# Interface mutations in a minibinder against a Micrococcales ester cyclase

The target is an ester cyclase from Micrococcales: MSADAIAKSVDAMNSHDAKAFAATYAADAVVHDPLYPQPLKGRDAVEQDMVELLRAFPDVSLTVGPLFQDGGTFAAEYTLRGTHQGPLASPGGEIAATGNSFINNAAVFSTFNADGEVTEERRYYDAAGIMAQLGVTPAP

The starting design is a 79-residue minibinder: MTKEEYKEIIKEAYEEMVKLMAEYMRLVENGEGSPEELEEIKEAIRFLMDLAIEAADAAGEQLKFPYEFLLLYLYILAQ

The predicted pose of the binder on its target:
């Protein structure tokens, strides 16, 4: 059941379908992600995050390792890959794509409701390490 | 305060943070800036992010910063 939900979210991301990805989350889901200074709150926030990911990294791909479970908590290691190819807006103007690639390994802990939607998720990874791989700086 | 006033606070905080982050990186890349000056810039960035978070919470808004901004923000604060 929850393994099916995880498979659907991986397939949605690899199909680059932000709406389908967000549909695997509950309407009131809370997602804790090291990139964000406040949690992503709600399905709409999850969708907006995925839209931003796909804009910056149109070739993004996700693989998932073995699924572990203890009670209502599920955990897996994920590997995300992408190439910085989308143009980026900033207050100083557009930032040209760098063309650099990244690989990011994350430990992800999730809980699901009875309908198999994520209600809470905690993501753990080295966000600063992604910056180092991409070499991205804001335009002056 | 109105929702629009909070959104303006967020916008202004974001724009100032971008300027401070660019200044920080310029100083570091050029071998300029005392340790005290660099730390002051980092503290100003922290203050502005806290202000943006507080304003976003008050307005019921999710902060919408580009990935590259968020990555650079985390990089600078880790220095």
């Amino acid at each position: 059941m929850s393994a099916d939900a995880i498979a659907k979210s991986v397939d949605a991301m690899n199909s680059h379908d932000a709406k389908a990805f967000a549909a695997t989350y509950a309407a009131d889901a809370v997602v804790h992600d090291p990139l964000y200074p406040q949690p992503l709150k709600g399905r709409d926030a999850v969708e907006q995050d995925m839209v931003e990911l796909l804009r910056a990294f149109p070739d993004v791909s996700l693989t998932v390792g073995p699924l572990f479970q203890d009670g209502g908590t599920f955990a897996a290691e994920y590997t995300l890959r992408g190439t910085h190819q989308g143009p980026l807006a900033s207050p100083g103007g557009e930032i040209a794509a760098t063309g650099n690639s990244f690989i990011n390994n994350a430990a992800v802990f999730s809980t699901f409701n009875a309908d198999g939607e994520v209600t809470e998720e905690r993501r753990y990874y080295d966000a600063a390490g992604i910056m180092a791989q991409l070499g991205v700086t804001p335009a002056p | 305060m109105t929702k629009e006033e909070y959104k303006e606070i967020i916008k202004e905080a974001y724009e100032e943070m971008v300027k401070l982050m660019a200044e920080y990186m310029r100083l570091v890349e050029n071998g300029e800036g005392s340790p005290e000056e660099l730390e002051e810039i980092k503290e100003a960035i922290r203050f502005l992010m806290d202000l943006a978070i507080e304003a976003a919470d008050a307005a019921g808004e999710q902060l919408k910063f580009p990935y590259e901004f968020l990555l650079l923000y985390l990089y600078i604060l880790a220095q």

The site includes a target loop running from Pro34 to Lys41 and helical surfaces around Glu52 and Met131. The binder meets it mainly through helix 2, helix 3 and the loop connecting them. All structures and binding effects described here are computed, and none has been measured. Each round applies mutations to the reference, meaning the best design so far, and is compared with it.

## Helix 3 and the connecting loop

In round 1, the Leu72Phe change within the binder leaves its predicted affinity essentially unaltered. Leu72, in helix 3, lies against target Met131 and Pro138. Phenylalanine keeps both and also reaches Val136 and Thr137, but the wider coverage brings no evident benefit, and the starting design remains the reference.

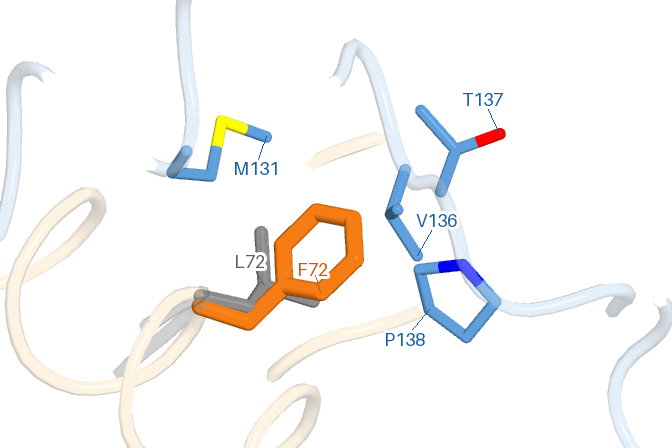
Leu72Phe is shown beside target Met131, Val136, Thr137 and Pro138, with the old side chain gray, the new one orange and target residues blue. Here and below, any dashes link polar atoms that lie close in one sampled model; only those that persist from model to model count as bonds in the text.

With Asp57Leu and Gln62Trp in round 2, predicted binding goes down. Binder Asp57 in helix 2 and Gln62 in the loop both hydrogen-bond to target Gln38, and Gln62 also bonds to the backbone of target Pro39 and Lys41. The variant cannot be placed reliably. Loss of these polar links is a plausible cause, though neither mutation can be singled out.

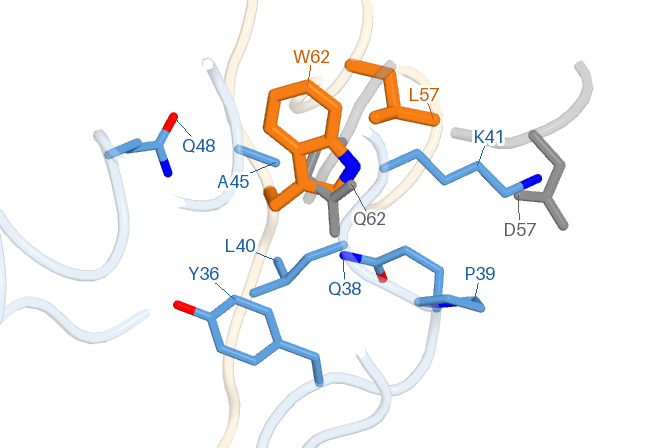
Asp57Leu and Gln62Trp are shown with target Gln38, Pro39, Leu40 and Lys41.

If Lys64Asp and Tyr67His are engineered into the binder in round 3, the target is expected to find it a largely unchanged partner. Loop position 64 has no lasting target contact in either form. In helix 3, histidine preserves the tyrosine's packing against target Leu35, Glu52 and Leu53 and a hydrogen bond to Asp49. It gives up target Phe57 and bonds to Tyr36, perhaps an even trade. Neither mutation is kept.

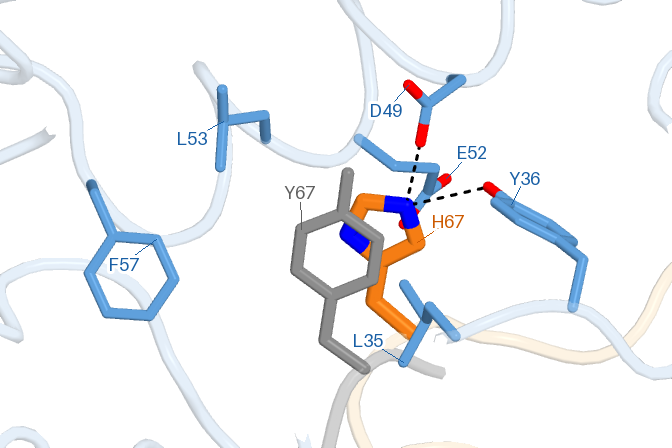
Tyr67His is shown among target Leu35, Tyr36, Asp49, Glu52, Leu53 and Phe57.

Introduced in round 4, Leu74His gives an improved predicted affinity. Leucine at this helix 3 position touches only target Leu35. Histidine retains that contact, adds target Ala127 and Ala128, and hydrogen-bonds to the backbone of Pro34 and Leu35. Its ring can both pack and satisfy main-chain polar groups, which probably explains the gain even as binder Tyr67 loses its bonds to target Asp49. His74 is carried forward.

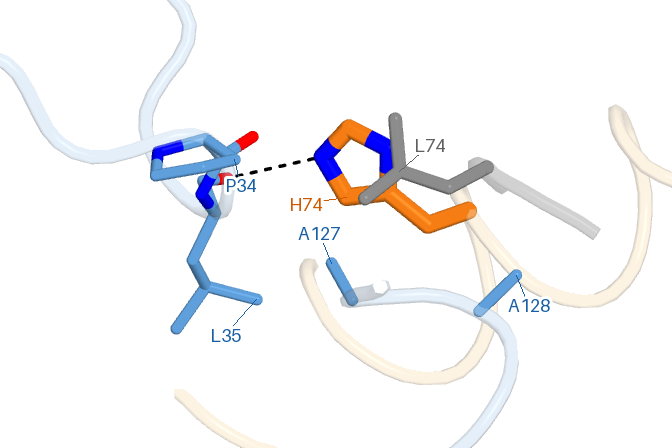
Leu74His is shown with target Pro34, Leu35, Ala127 and Ala128.

In round 5, the Leu63Pro change in the binder's loop decreases its modelled affinity. Leu63 rests against target Pro37 and Gln38 and bonds to Gln38 through its own backbone. Proline keeps only the Gln38 packing, and the backbone bond from binder Glu61 to Gln38 also disappears. Having no amide hydrogen and little flexibility, proline likely disrupts this pairing.

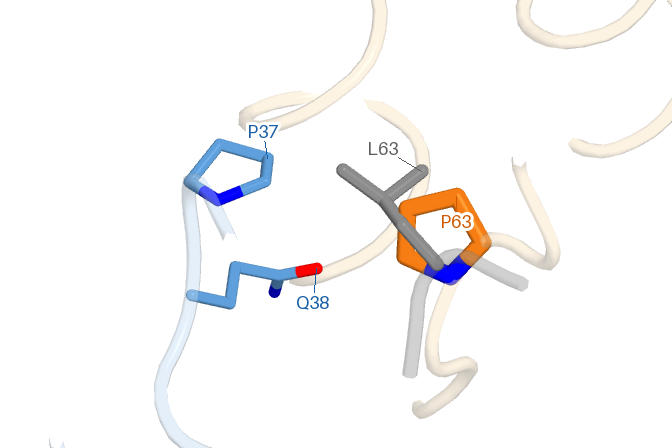
Leu63Pro is shown beside target Pro37 and Gln38.

## Contacts around target Pro91 and Leu35

Predicted binding goes down sharply with Leu72Ile and His74Phe in round 6. In the reference, binder Leu72 contacts target Pro91, while His74 bonds to the target backbone. Phenylalanine cannot make those bonds, which suggests a cause, but the variant has no dependable bound structure and the branched isoleucine may also contribute.

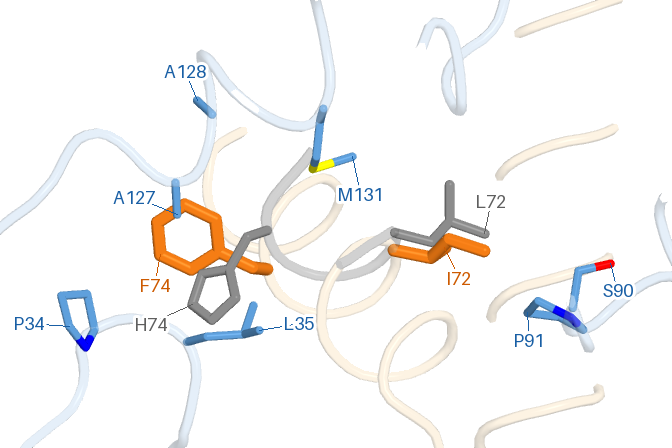
Leu72Ile and His74Phe are shown with target Pro34, Leu35, Pro91, Ala127, Ala128 and Met131.

If the binder carries Val18Asn and Phe69Ile, as in round 7, the target is predicted to find it a looser partner. Position 18 in helix 1 touches target Pro91 before and after. In helix 3, Phe69 only grazes Pro91, whereas isoleucine sits against both Ser90 and Pro91. Binder Phe65 loses its contact with target Pro37. These shifts do not clearly explain the decline.

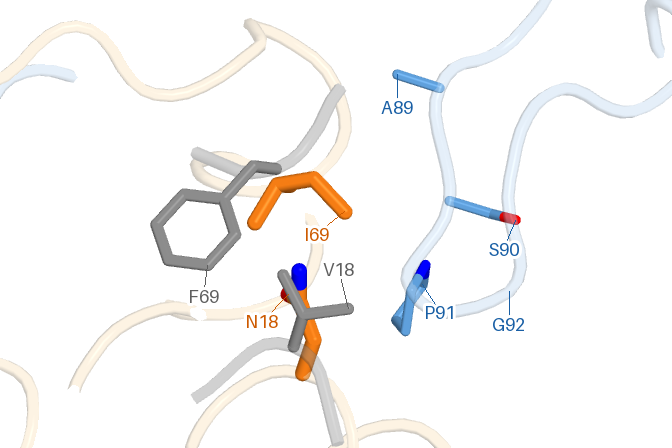
Val18Asn and Phe69Ile are shown near target Ala89, Ser90, Pro91 and Gly92.

Introduced together in round 8, Leu63Gln and His74Phe give a compromised predicted affinity. The binder docks differently: residue 63 moves from target Pro37 and Gln38 to Pro91, and residue 74 exchanges its backbone partners for packing on target Pro37. Hydrogen bonds are lost at both positions, so either mutation could be responsible.

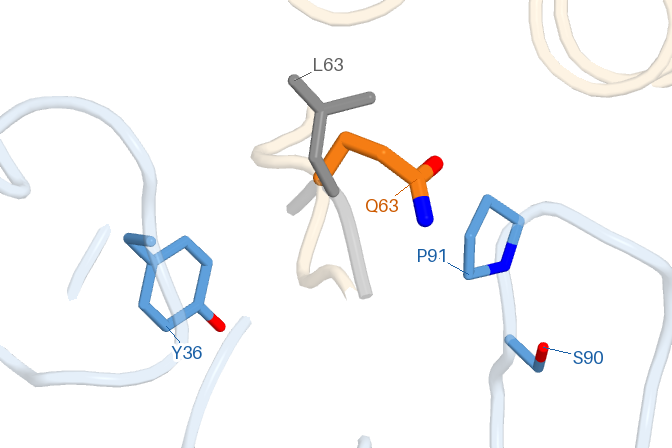
Leu63Gln is shown with target Tyr36, Ser90 and Pro91, with the old binder laid onto the new pose.

## Contacts around target Glu52 and Gln38

In round 9, the Tyr67Arg change does not appreciably alter the binder's computed affinity. Arginine maintains the packing against target Leu35, Glu52 and Leu53 and adds a salt bridge to Asp49. The cost of stripping water from the charges may offset their attraction. The reference keeps tyrosine.

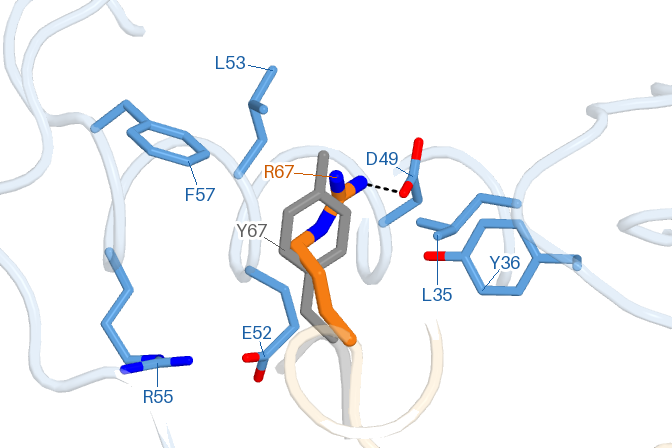
Tyr67Arg is shown among target Leu35, Asp49, Glu52 and Leu53.

With Glu29Tyr and Gln62Ser in round 10, modelled binding falls steeply. Binder Glu29, in helix 1, has no persistent target contact, while Gln62 bonds to the backbone of target Pro39. Serine may be too short to reach it, although the variant's placement is uncertain and the two effects cannot be separated.

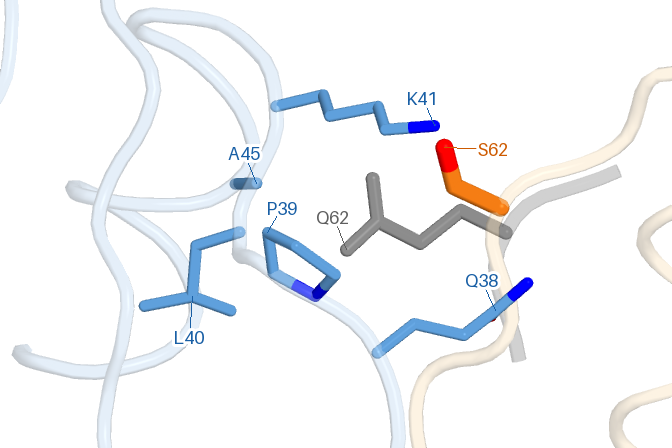
Gln62Ser is shown with target Gln38, Pro39, Leu40, Lys41 and Ala45, with the variant laid onto the reference pose.

If Leu63Tyr is built into the binder in round 11, the target is expected to find it much the same partner. Tyrosine loses the packing on target Pro37 and Gln38 but, unlike proline, preserves the backbone bond to Gln38. The main chain therefore seems to matter more here than the side chain. Leucine stays.

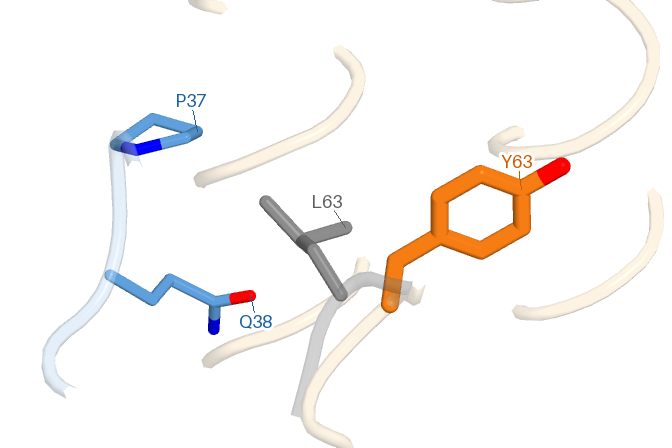
Leu63Tyr is shown beside target Pro37 and Gln38.

Introduced in round 12, Met21Leu and Ile53Val give an improved computed affinity. In helix 1, Met21 touches target Pro91, whereas leucine makes no sustained contact. In helix 2, valine meets target Pro37 as isoleucine does, while binder Leu63 and Phe65 lose touch with that proline. The contacts do not account for the improvement. Both mutations enter the reference.

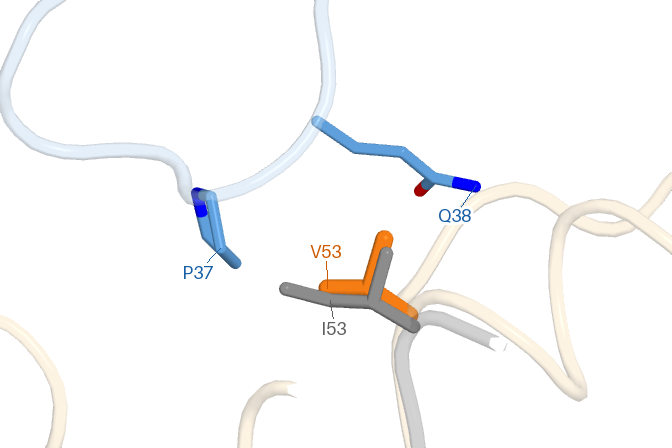
Ile53Val is shown beside target Pro37 and Gln38.

In round 13, the Glu29Lys and Tyr67Ile changes increase the binder's predicted affinity. Lys29 just brushes target Pro138, where glutamate has no stable contact. Ile67 keeps the packing on target Leu35, Glu52 and Leu53, and its backbone gains a hydrogen bond to Glu52. A compact hydrophobic side chain may seat helix 3 better, but the charge reversal at position 29 could also help. Both are carried forward.

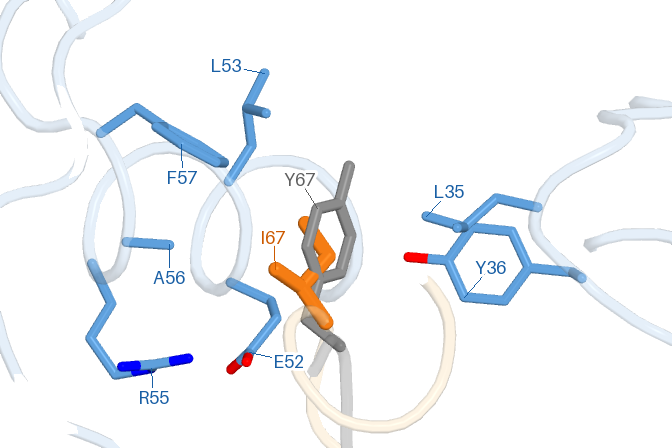
Tyr67Ile is shown among target Leu35, Glu52, Leu53 and Phe57.

Predicted binding stays about level with Glu61Leu in round 14. This binder loop residue bonds to target Gln38 through its backbone in both forms, which probably makes its side chain unimportant. Glutamate is retained.

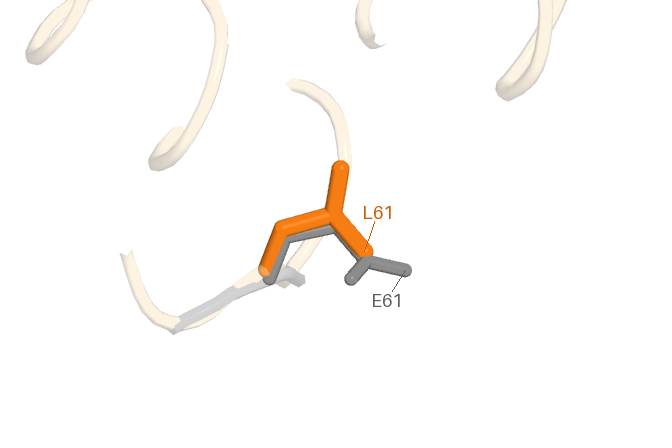
Glu61Leu is shown with no target residue close enough to be drawn.

## Helix 3 against target Leu35

If Leu71Tyr is engineered into the binder in round 15, the target is predicted to find it a looser partner. Leu71 nestles among target Leu35, Ile130 and Met131. Tyrosine keeps these and reaches target Phe57, but its bulk and hydroxyl group may fit poorly in so nonpolar a setting.

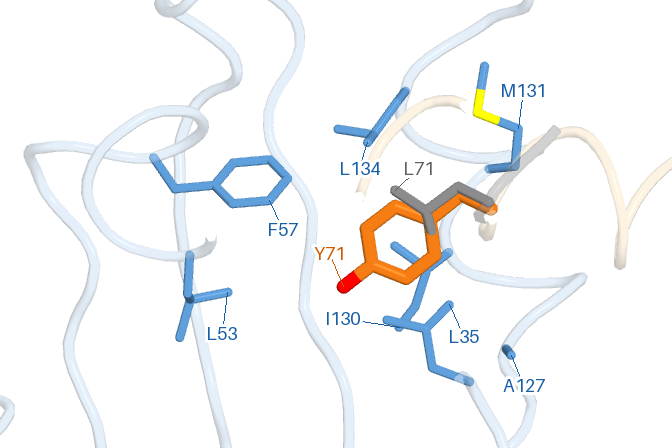
Leu71Tyr is shown among target Leu35, Phe57, Ile130 and Met131.

Introduced in round 16, Pro66Leu and His74Leu give a severely compromised predicted affinity. Binder Pro66, in the loop just before helix 3, only skims target Glu52, while His74 bonds to the backbone of target Pro34 and Leu35. No trustworthy complex emerges for the variant. Leucine cannot replace those bonds, and removing the proline may also loosen the loop.

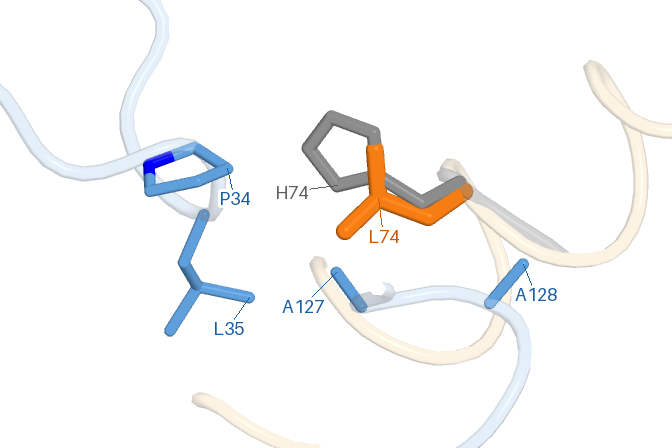
His74Leu is shown with target Pro34, Leu35, Ala127 and Ala128, with the variant laid onto the reference pose.

## The whole interface

The best design comes from round 13. It carries Met21Leu, Glu29Lys, Ile53Val, Tyr67Ile and Leu74His, ranks far above the start in predicted binding, and has a confidently modelled interface.

Its sequence is: MTKEEYKEIIKEAYEEMVKLLAEYMRLVKNGEGSPEELEEIKEAIRFLMDLAVEAADAAGEQLKFPIEFLLLYHYILAQ

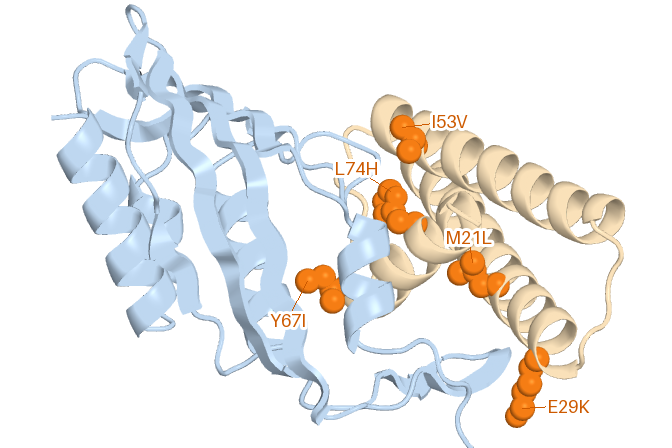
The final complex is shown with the target pale blue, the binder pale orange and the side chains that differ from the start as orange spheres.

The predictions favor a binder that combines hydrophobic packing around target Leu35 with hydrogen bonds along the Pro34 to Lys41 loop. Histidine at binder position 74 does both and is the only gain traced to a single mutation. Position 71 prefers leucine to tyrosine. Position 67 accepts varied side chains that maintain packing on target Leu35, Glu52 and Leu53, with isoleucine in the best design, while a nonpolar residue at binder position 53 covers target Pro37.

Along the target loop, the predictions favor keeping the binder's polar Asp57 and Gln62, together with the backbone bonds from positions 61 and 63 to target Gln38. They argue against proline at 63 and, on the evidence of paired mutations only, against replacing Gln62 or making position 74 nonpolar. Extra contacts alone, as with phenylalanine at 72 or arginine at 67, bring no predicted gain.